Side-chain choices in a minibinder against a macro domain-containing protein

The target is a macro domain-containing protein, with this sequence: MIVKYIKGDIVALFLQGNIIAHGCNCFHTMGSGVAGQLARAYPKILEIDKTTTEYGSRDKLGDMSIVFKHSPTGFGICYNLYTQYEPGPNLDYGALVNCMIELNLQAETLLFKPVIYIPRIGCGIAGGDWDKVSKLIDMFTPDIDLIVVDYESALPTSV

The starting design is a 63-residue minibinder: MRKTDRRPFFFEAPNGSEYSFTVADVSPEFLQGILDKAKSEITEEEIILLKKLFEFLLKLKNR

The predicted pose of the binder on its target:
């Protein structure tokens, strides 16, 4: 379930050896939003989607692809969640639920039961309603702790 | 064969080696091969982390 909201940078959290999840479409595109930021920071996030999943396959909906990246502190994990078929404002709430069930099952097999950082999945470019999405997330993730990361650029002037 | 057995994984090892595989490819022999290739190039702490990741992958395989 969602246990905390923080301001930060989910890309930086992944690169520092944390576990993250984000929504993506079934058409091999990660050009904008969080997916675009992740793909630019670590191109293998998009490359696994392009090279190991079928372009435009509906069979991807509700499933995921998984990227492990070594960091000095351990492994960053990125879950590519197929929460929509087409790019744009096309969140599939049924696919979101299936992704959350699968994400919850991943945490049961993790050695540390780690915290998983998420954006407001499906609610930016994908056009979802966070009030509805957050309730579905909580319903289907009883065995994991989720931290919602709202983007804020760190400004060193306050230090 | 479960739909999840075809789920794609990408993995970058501490020595910079890259692996693309599915749950169906996971075995003790497959994972030992990754470790044997990497262990002379990585630290003891990195070996421990790699073994923890392998325990995760084996649990996922055996689900």
């Amino acid at each position: 379930m969602i246990v905390k909201y923080i301001k930060g940078d989910i890309v930086a959290l992944f690169l520092q050896g944390n576990i993250i999840a984000h929504g993506c479409n079934c058409f091999h595109t990660m050009g904008s939003g969080v997916a675009g930021q992740l793909a630019r920071a670590y191109p293998k996030i998009l490359e696994i989607d392009k090279t190991t999943t079928e372009y435009g396959s509906r069979d991807k909906l509700g499933d995921m692809s998984i990227v492990f990246k070594h960091s000095p502190t351990g492994f960053g994990i990125c879950y590519n969640l197929y929460t929509q078929y087409e790019p744009g404002p096309n969140l599939d709430y049924g696919a979101l639920v299936n992704c959350m069930i699968e994400l919850n099952l991943q945490a049961e097999t993790l050695l540390f039961k780690p915290v998983i950082y998420i954006p407001r999945i499906g609610c930016g470019i994908a056009g979802g309603d966070w009030d509805k999405v957050s309730k579905l997330i909580d319903m289907f993730t009883p065995d994991i702790d989720l931290i919602v990361v709202d983007y804020e650029s760190a400004l060193p002037t306050s230090v | 064969m479960r739909k999840t057995d075809r789920r794609p994984f990408f993995f970058e090892a501490p020595n910079g080696s890259e692996y693309s595989f599915t749950v169906a490819d996971v075995s003790p022999e497959f994972l030992q091969g990754i470790l044997d290739k990497a262990k002379s190039e990585i630290t003891e702490e990195e070996i421990i982390l790699l073994k923890k990741l392998f325990e995760f992958l084996l649990k996922l395989k055996n689900r």

All structures and outcomes here are computed predictions, and none has been tested in the lab.

Problem: What does R63T, at the binder's C-terminus, do?

Solution: It is predicted to be tolerated, and the starting design remains the current lead. R63 lies against target L105 and forms a salt bridge with target E108, while threonine finds no lasting partner. The contacts of this tail residue apparently add little.

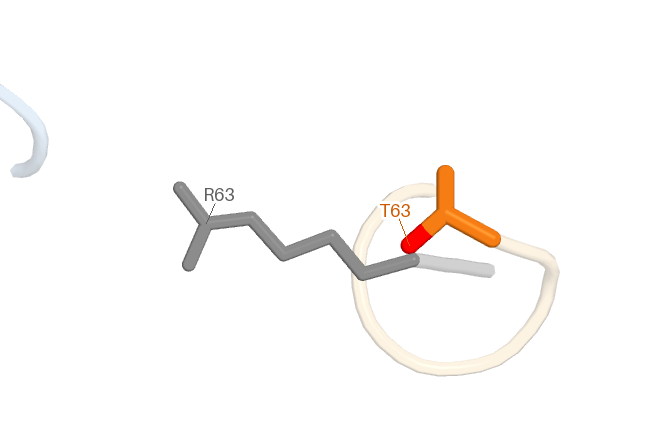
R63T with the old binder laid onto the new pose, old side chain in gray and new in orange; target residues, blue in the close-ups, are too distant to be drawn here. Only one of the repeated predictions is pictured each time, with dashes for its possible hydrogen bonds; the text goes by what most predictions agree on, which may be fewer bonds.

Problem: How does L53V, in the binder's second helix, fare?

Solution: It comes out level in the prediction and is not kept. Valine reaches the same target rings as leucine, F68 and F75, so a shorter hydrophobic side chain seems sufficient. Elsewhere, binder R63 loses its salt bridge with target E108.

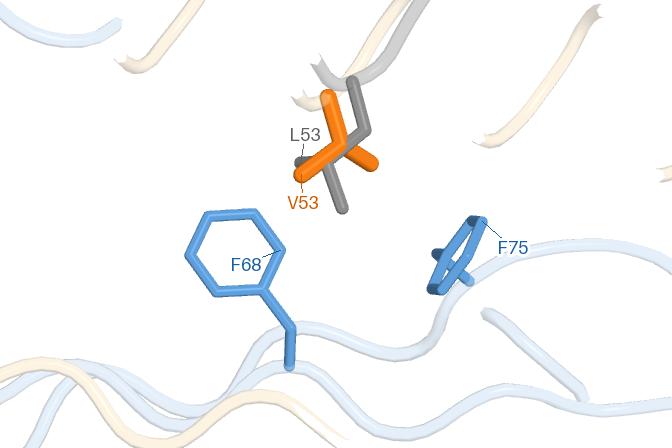
L53V beside target F68 and F75.

Problem: What if L53G removes that side chain altogether?

Solution: The modelled interaction is about the same, so L53 stays. Glycine gives up the packing against target F68 and F75, while binder L60 picks up target T109. That gain may compensate, or position 53 may simply contribute little.

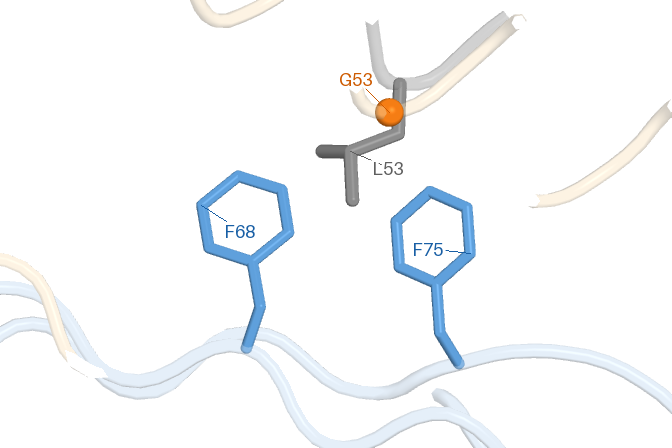
L53G with target F68 and F75.

Problem: What follows from E18W, on the binder's second strand?

Solution: It comes out behind in the prediction and is dropped. E18 forms a salt bridge with target K44, which an uncharged tryptophan cannot replace. That is a plausible cause, but the variant cannot be placed reliably on the target, so its contacts are unknown.

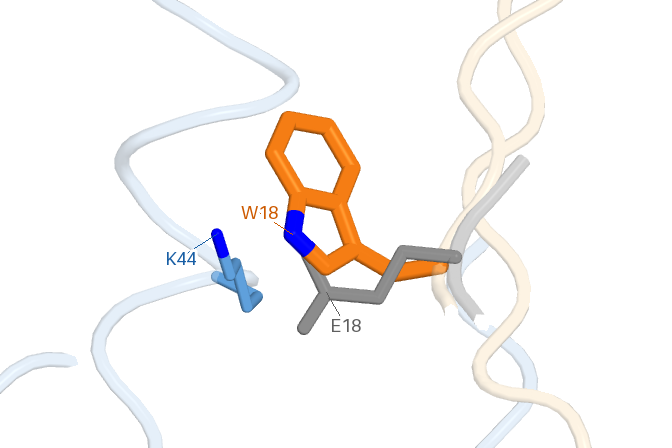
E18W and target K44.

Problem: How does R7I, in the loop before the binder's first strand, compare?

Solution: The modelled interaction gets stronger, and this variant becomes the current lead. Arginine makes salt bridges with target D63 and E102 and rests on target M64 and I66. Isoleucine keeps only the hydrophobic contacts. A compact nonpolar side chain may suit this patch better, since exposed salt bridges often barely repay the cost of shedding water and immobilizing a long side chain.

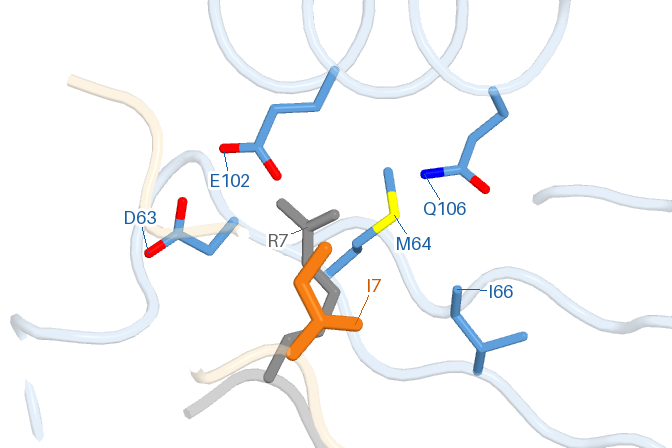
R7I among target D63, M64, I66 and E102.

Problem: Does F11L, on the binder's first strand, change anything?

Solution: It is computed to be neutral and is not carried forward. Leucine meets target F68 and F75 as phenylalanine does, and binder L50 also reaches F75. An aromatic ring looks optional here.

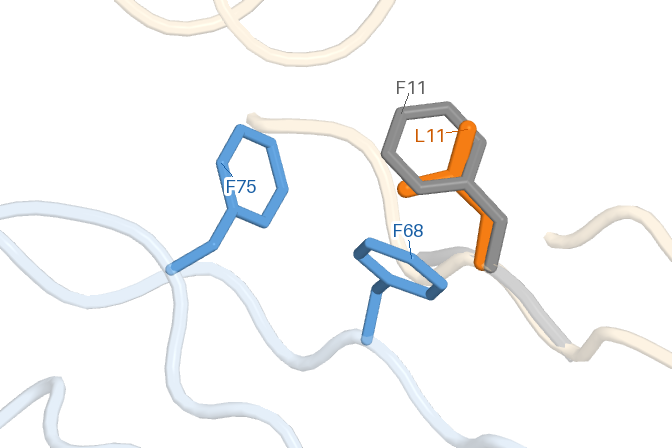
F11L next to target F68 and F75.

Problem: What about F9I, on the same face of that strand?

Solution: It is predicted to be advantageous, making R7I+F9I the current lead. Phenylalanine touches target I66 and F68, whereas isoleucine touches only F68, which binder L57 now contacts too. Beta-branched residues favor strands, and the smaller side chain may also let the binder's helix settle against the target.

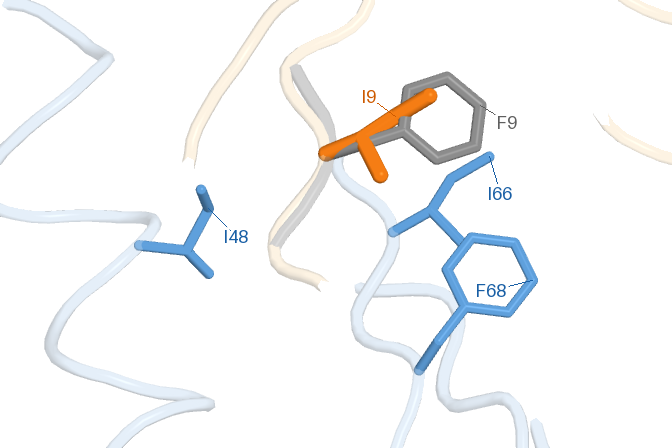
F9I with target I48, I66 and F68.

Problem: Where does L49N, in the binder's second helix, land?

Solution: It comes out ahead in the prediction, and the current lead becomes R7I+F9I+L49N. Both side chains sit against G74 in a target loop, and with asparagine present, binder L50 packs against target F75. A small polar residue may fit this loop edge better and give its neighbor room, though no new hydrogen bond to the target appears.

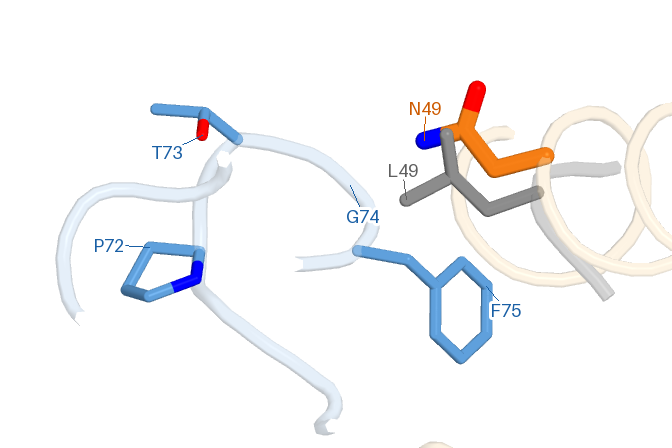
L49N near target P72, T73, G74 and F75.

Problem: What is the effect of F56W, further along that helix?

Solution: The mutation is predicted to be tolerated, and F56 is retained. Tryptophan covers the same target residues, F68, T109 and L110, and adds a hydrogen bond to T109. That bond brings no evident benefit, perhaps because it merely replaces one with water.

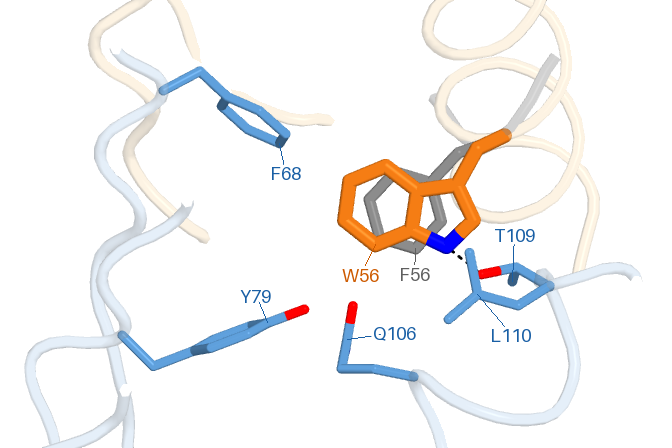
F56W with target F68, T109 and L110.

Problem: How does the current lead respond to E18R on its second strand?

Solution: The modelled interaction gets much weaker, so E18 stays. Arginine lies against target K44, putting like charges together where there was a salt bridge. Binder E12 also loses its packing and salt bridge with target K69 and its backbone hydrogen bond with target H70. Repulsion probably unsettles the neighboring strand pairing as well.

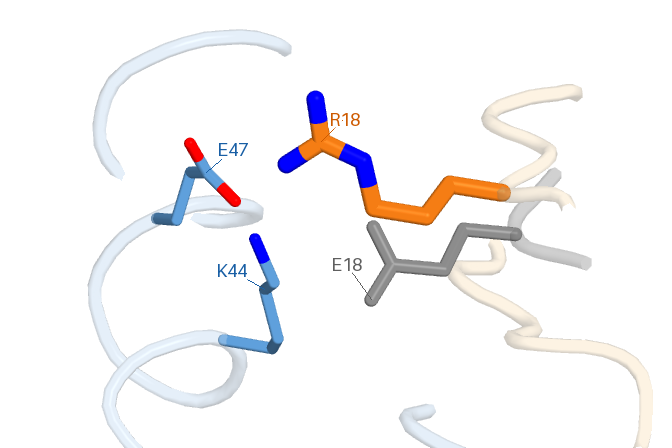
E18R near target K44 and E47.

Problem: What does L57M do in the binder's second helix?

Solution: The prediction is essentially unchanged, and so is the current lead. Methionine takes over leucine's contact with target F68, suggesting that either hydrophobic side chain serves.

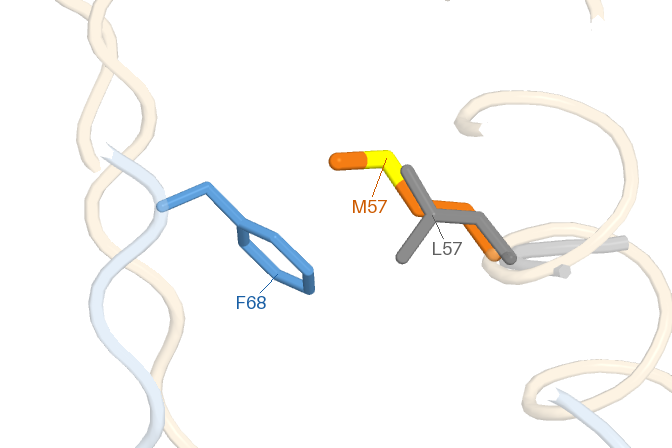
L57M beside target F68.

Problem: How does E12F, on the binder's first strand, turn out?

Solution: It is predicted to be severely damaging and is discarded. E12 hydrogen-bonds to target Y42, packs and forms a salt bridge with target K69, and pairs through its backbone with target F68 and H70. Phenylalanine keeps only the F68 backbone bond and leans on target K44 instead. Binder F10 also loses target Y42, and binder L50 loses target F75. The ring seems a poor substitute for this polar network.

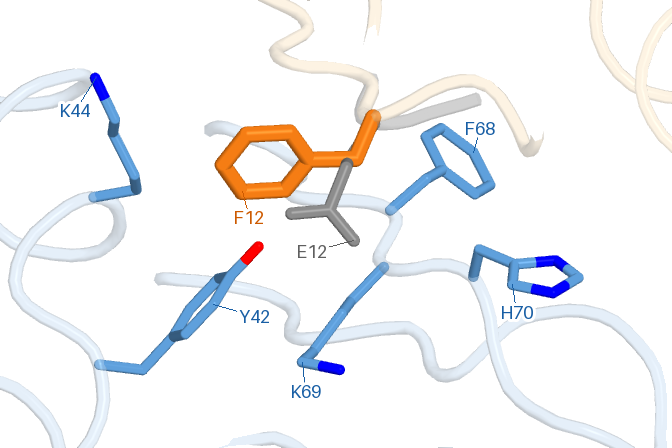
E12F among target Y42, K44, F68, K69 and H70.

Problem: What comes of P8K, at the start of the same strand?

Solution: It is computed to be unfavorable, and proline stays. Lysine preserves the packing with target I48 and T52 and the backbone bond to target I66, but loses touch with target S65. Binder L50 also comes away from target F75. Proline's rigid ring may help seat this particular version of the binder.

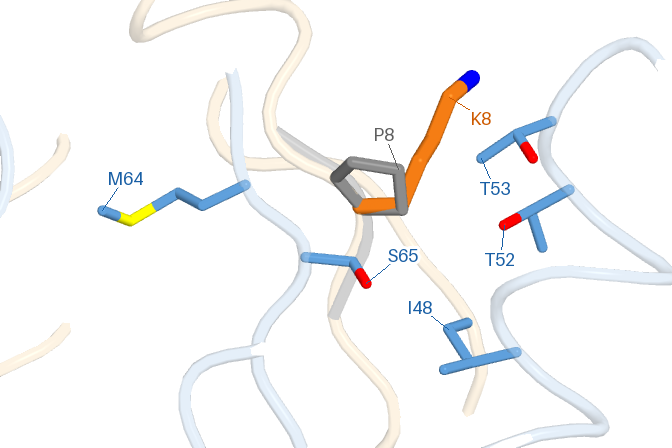
P8K with target I48, T52 and S65.

Problem: And K3Y, in the binder's N-terminal loop?

Solution: This variant falls behind in the prediction and is set aside. In the current lead, K3 both rests against target D63 and forms a salt bridge with it. Tyrosine still touches D63 but has no positive charge, which probably explains the difference.

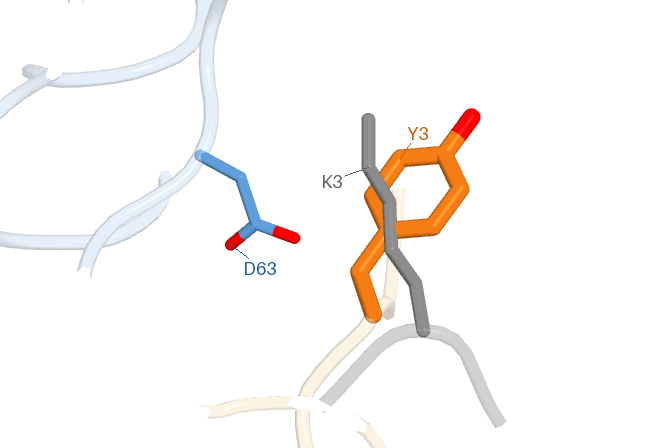
K3Y beside target D63.

Problem: What does F11L do now that the binder also carries F9I+L49N?

Solution: This time it is computed to be favorable, and the current lead becomes R7I+F9I+F11L+L49N. Phenylalanine contacts target F68 and F75, while leucine contacts only F75, which does not explain the gain. The same mutation was neutral earlier, so its value appears to depend on the surrounding residues.

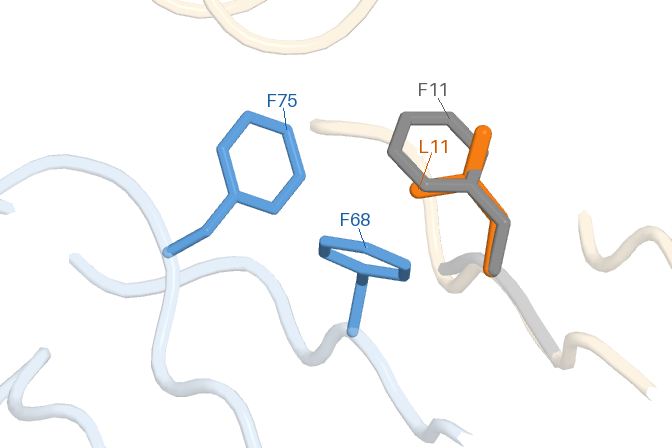
F11L with target F68 and F75.

Problem: How does K3R compare in the binder's N-terminal loop?

Solution: It is predicted to be tolerated and is not adopted. Arginine keeps the salt bridge with target D63, trading lysine's packing there for a hydrogen bond to the backbone of target D59. Together with the tyrosine round, this points to positive charge as the useful feature.

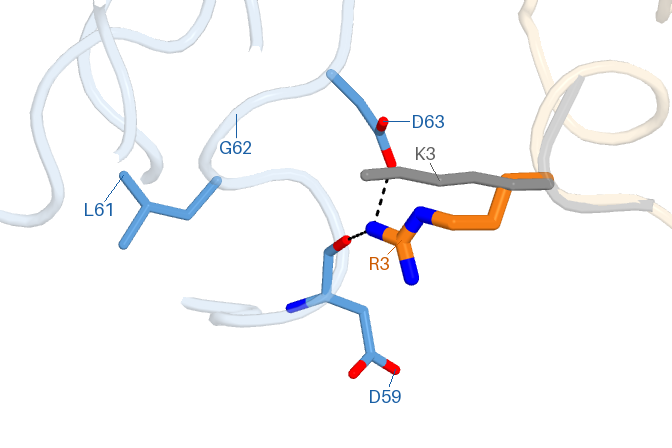
K3R near target D59 and D63.

Problem: What happens with E18D on the binder's second strand?

Solution: The modelled interaction holds steady, and the current lead keeps E18. Aspartate, though shorter, still forms the salt bridge with target K44, and binder E12 gains a hydrogen bond to the backbone of target H70. Set against tryptophan and arginine, it suggests that negative charge matters more than exact length.

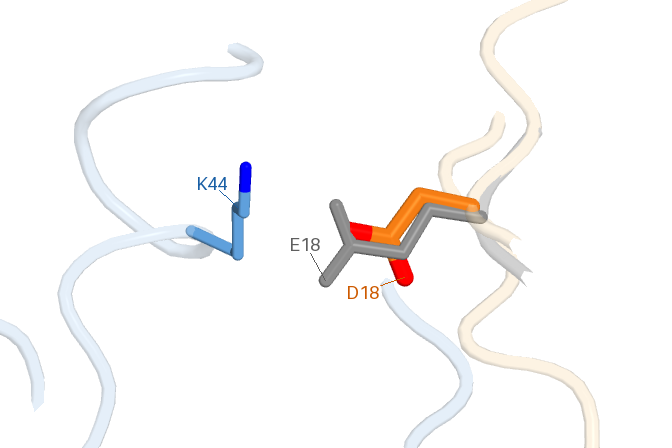
E18D and target K44.

Problem: How does P8K fare with F11L in the binder?

Solution: It now comes out even in the prediction and is not kept. Lysine again retains target I48, T52 and the I66 backbone bond while losing S65. Here it also hydrogen-bonds to the backbone of target T52, and binder I7 gains contact with target E102. These additions may offset whatever proline provides.

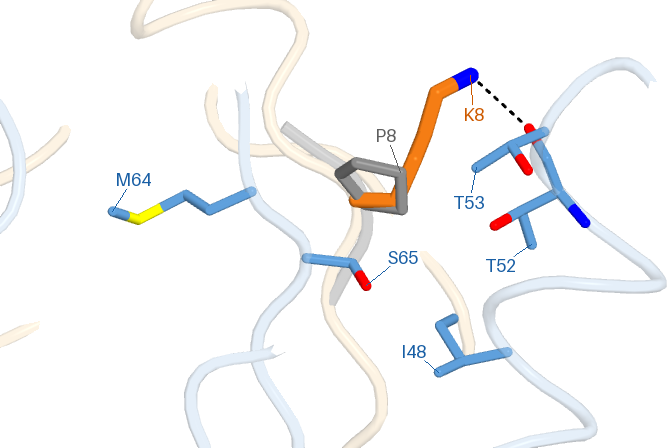
P8K among target I48, T52, T53, M64 and S65.

Problem: What does E12K do on the binder's first strand?

Solution: It comes out far behind in the prediction, so E12 stays. The backbone bonds to target F68 and H70 survive, but the hydrogen bond to target Y42 and the packing and salt bridge with target K69 vanish. Since that backbone pairing is intact, the glutamate side chain itself appears to be what counts.

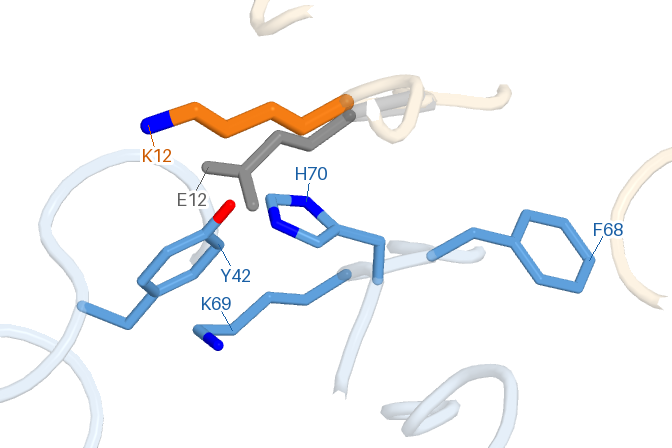
E12K with target Y42, F68, K69 and H70.

The best design of the series is R7I+F9I+F11L+L49N, which comes out far ahead of the start in the prediction and has a confidently modelled interface. Its sequence is: MRKTDRIPIFLEAPNGSEYSFTVADVSPEFLQGILDKAKSEITEEEIINLKKLFEFLLKLKNR

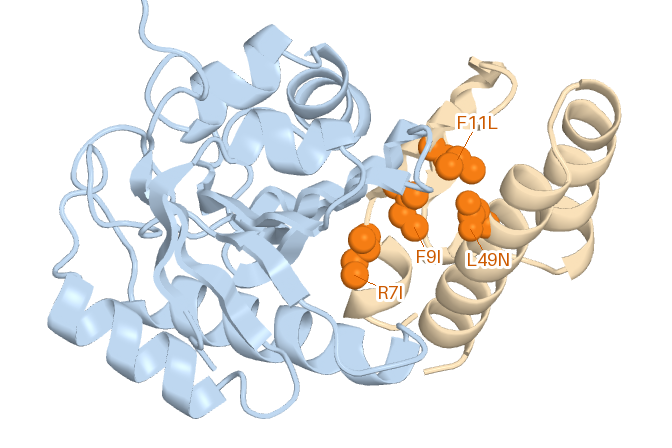
The whole final complex, with the target in pale blue, the binder in pale orange and the side chains that differ from the start as orange spheres.

Against this target, the predictions favor a binder whose first strand pairs, through positions 8, 10 and 12, with the backbone of target I66, F68 and H70. The clearest side-chain preferences are for complementary charges: glutamate at binder position 12 for target Y42 and K69, an acidic residue at 18 for target K44, and lysine or arginine at 3 for target D63.

Along the hydrophobic surface of target M64, I66, F68 and F75, the predictions favor medium-sized aliphatic residues, namely binder I7, I9 and, with the other mutations present, L11. Asparagine is preferred to leucine at binder position 49, beside target G74. Binder F10 nestles among target Y42, K44, I48 and V67, but is never varied, so its importance is untested. Binder positions 53, 56, 57 and 63 accept the substitutions tried with little predicted effect.

The changes to avoid, by these predictions, are a positive charge at binder position 12 or 18 and an aromatic ring in place of the charge at 3, 12 or 18. At position 8, proline is the safer choice, since lysine at best matches it.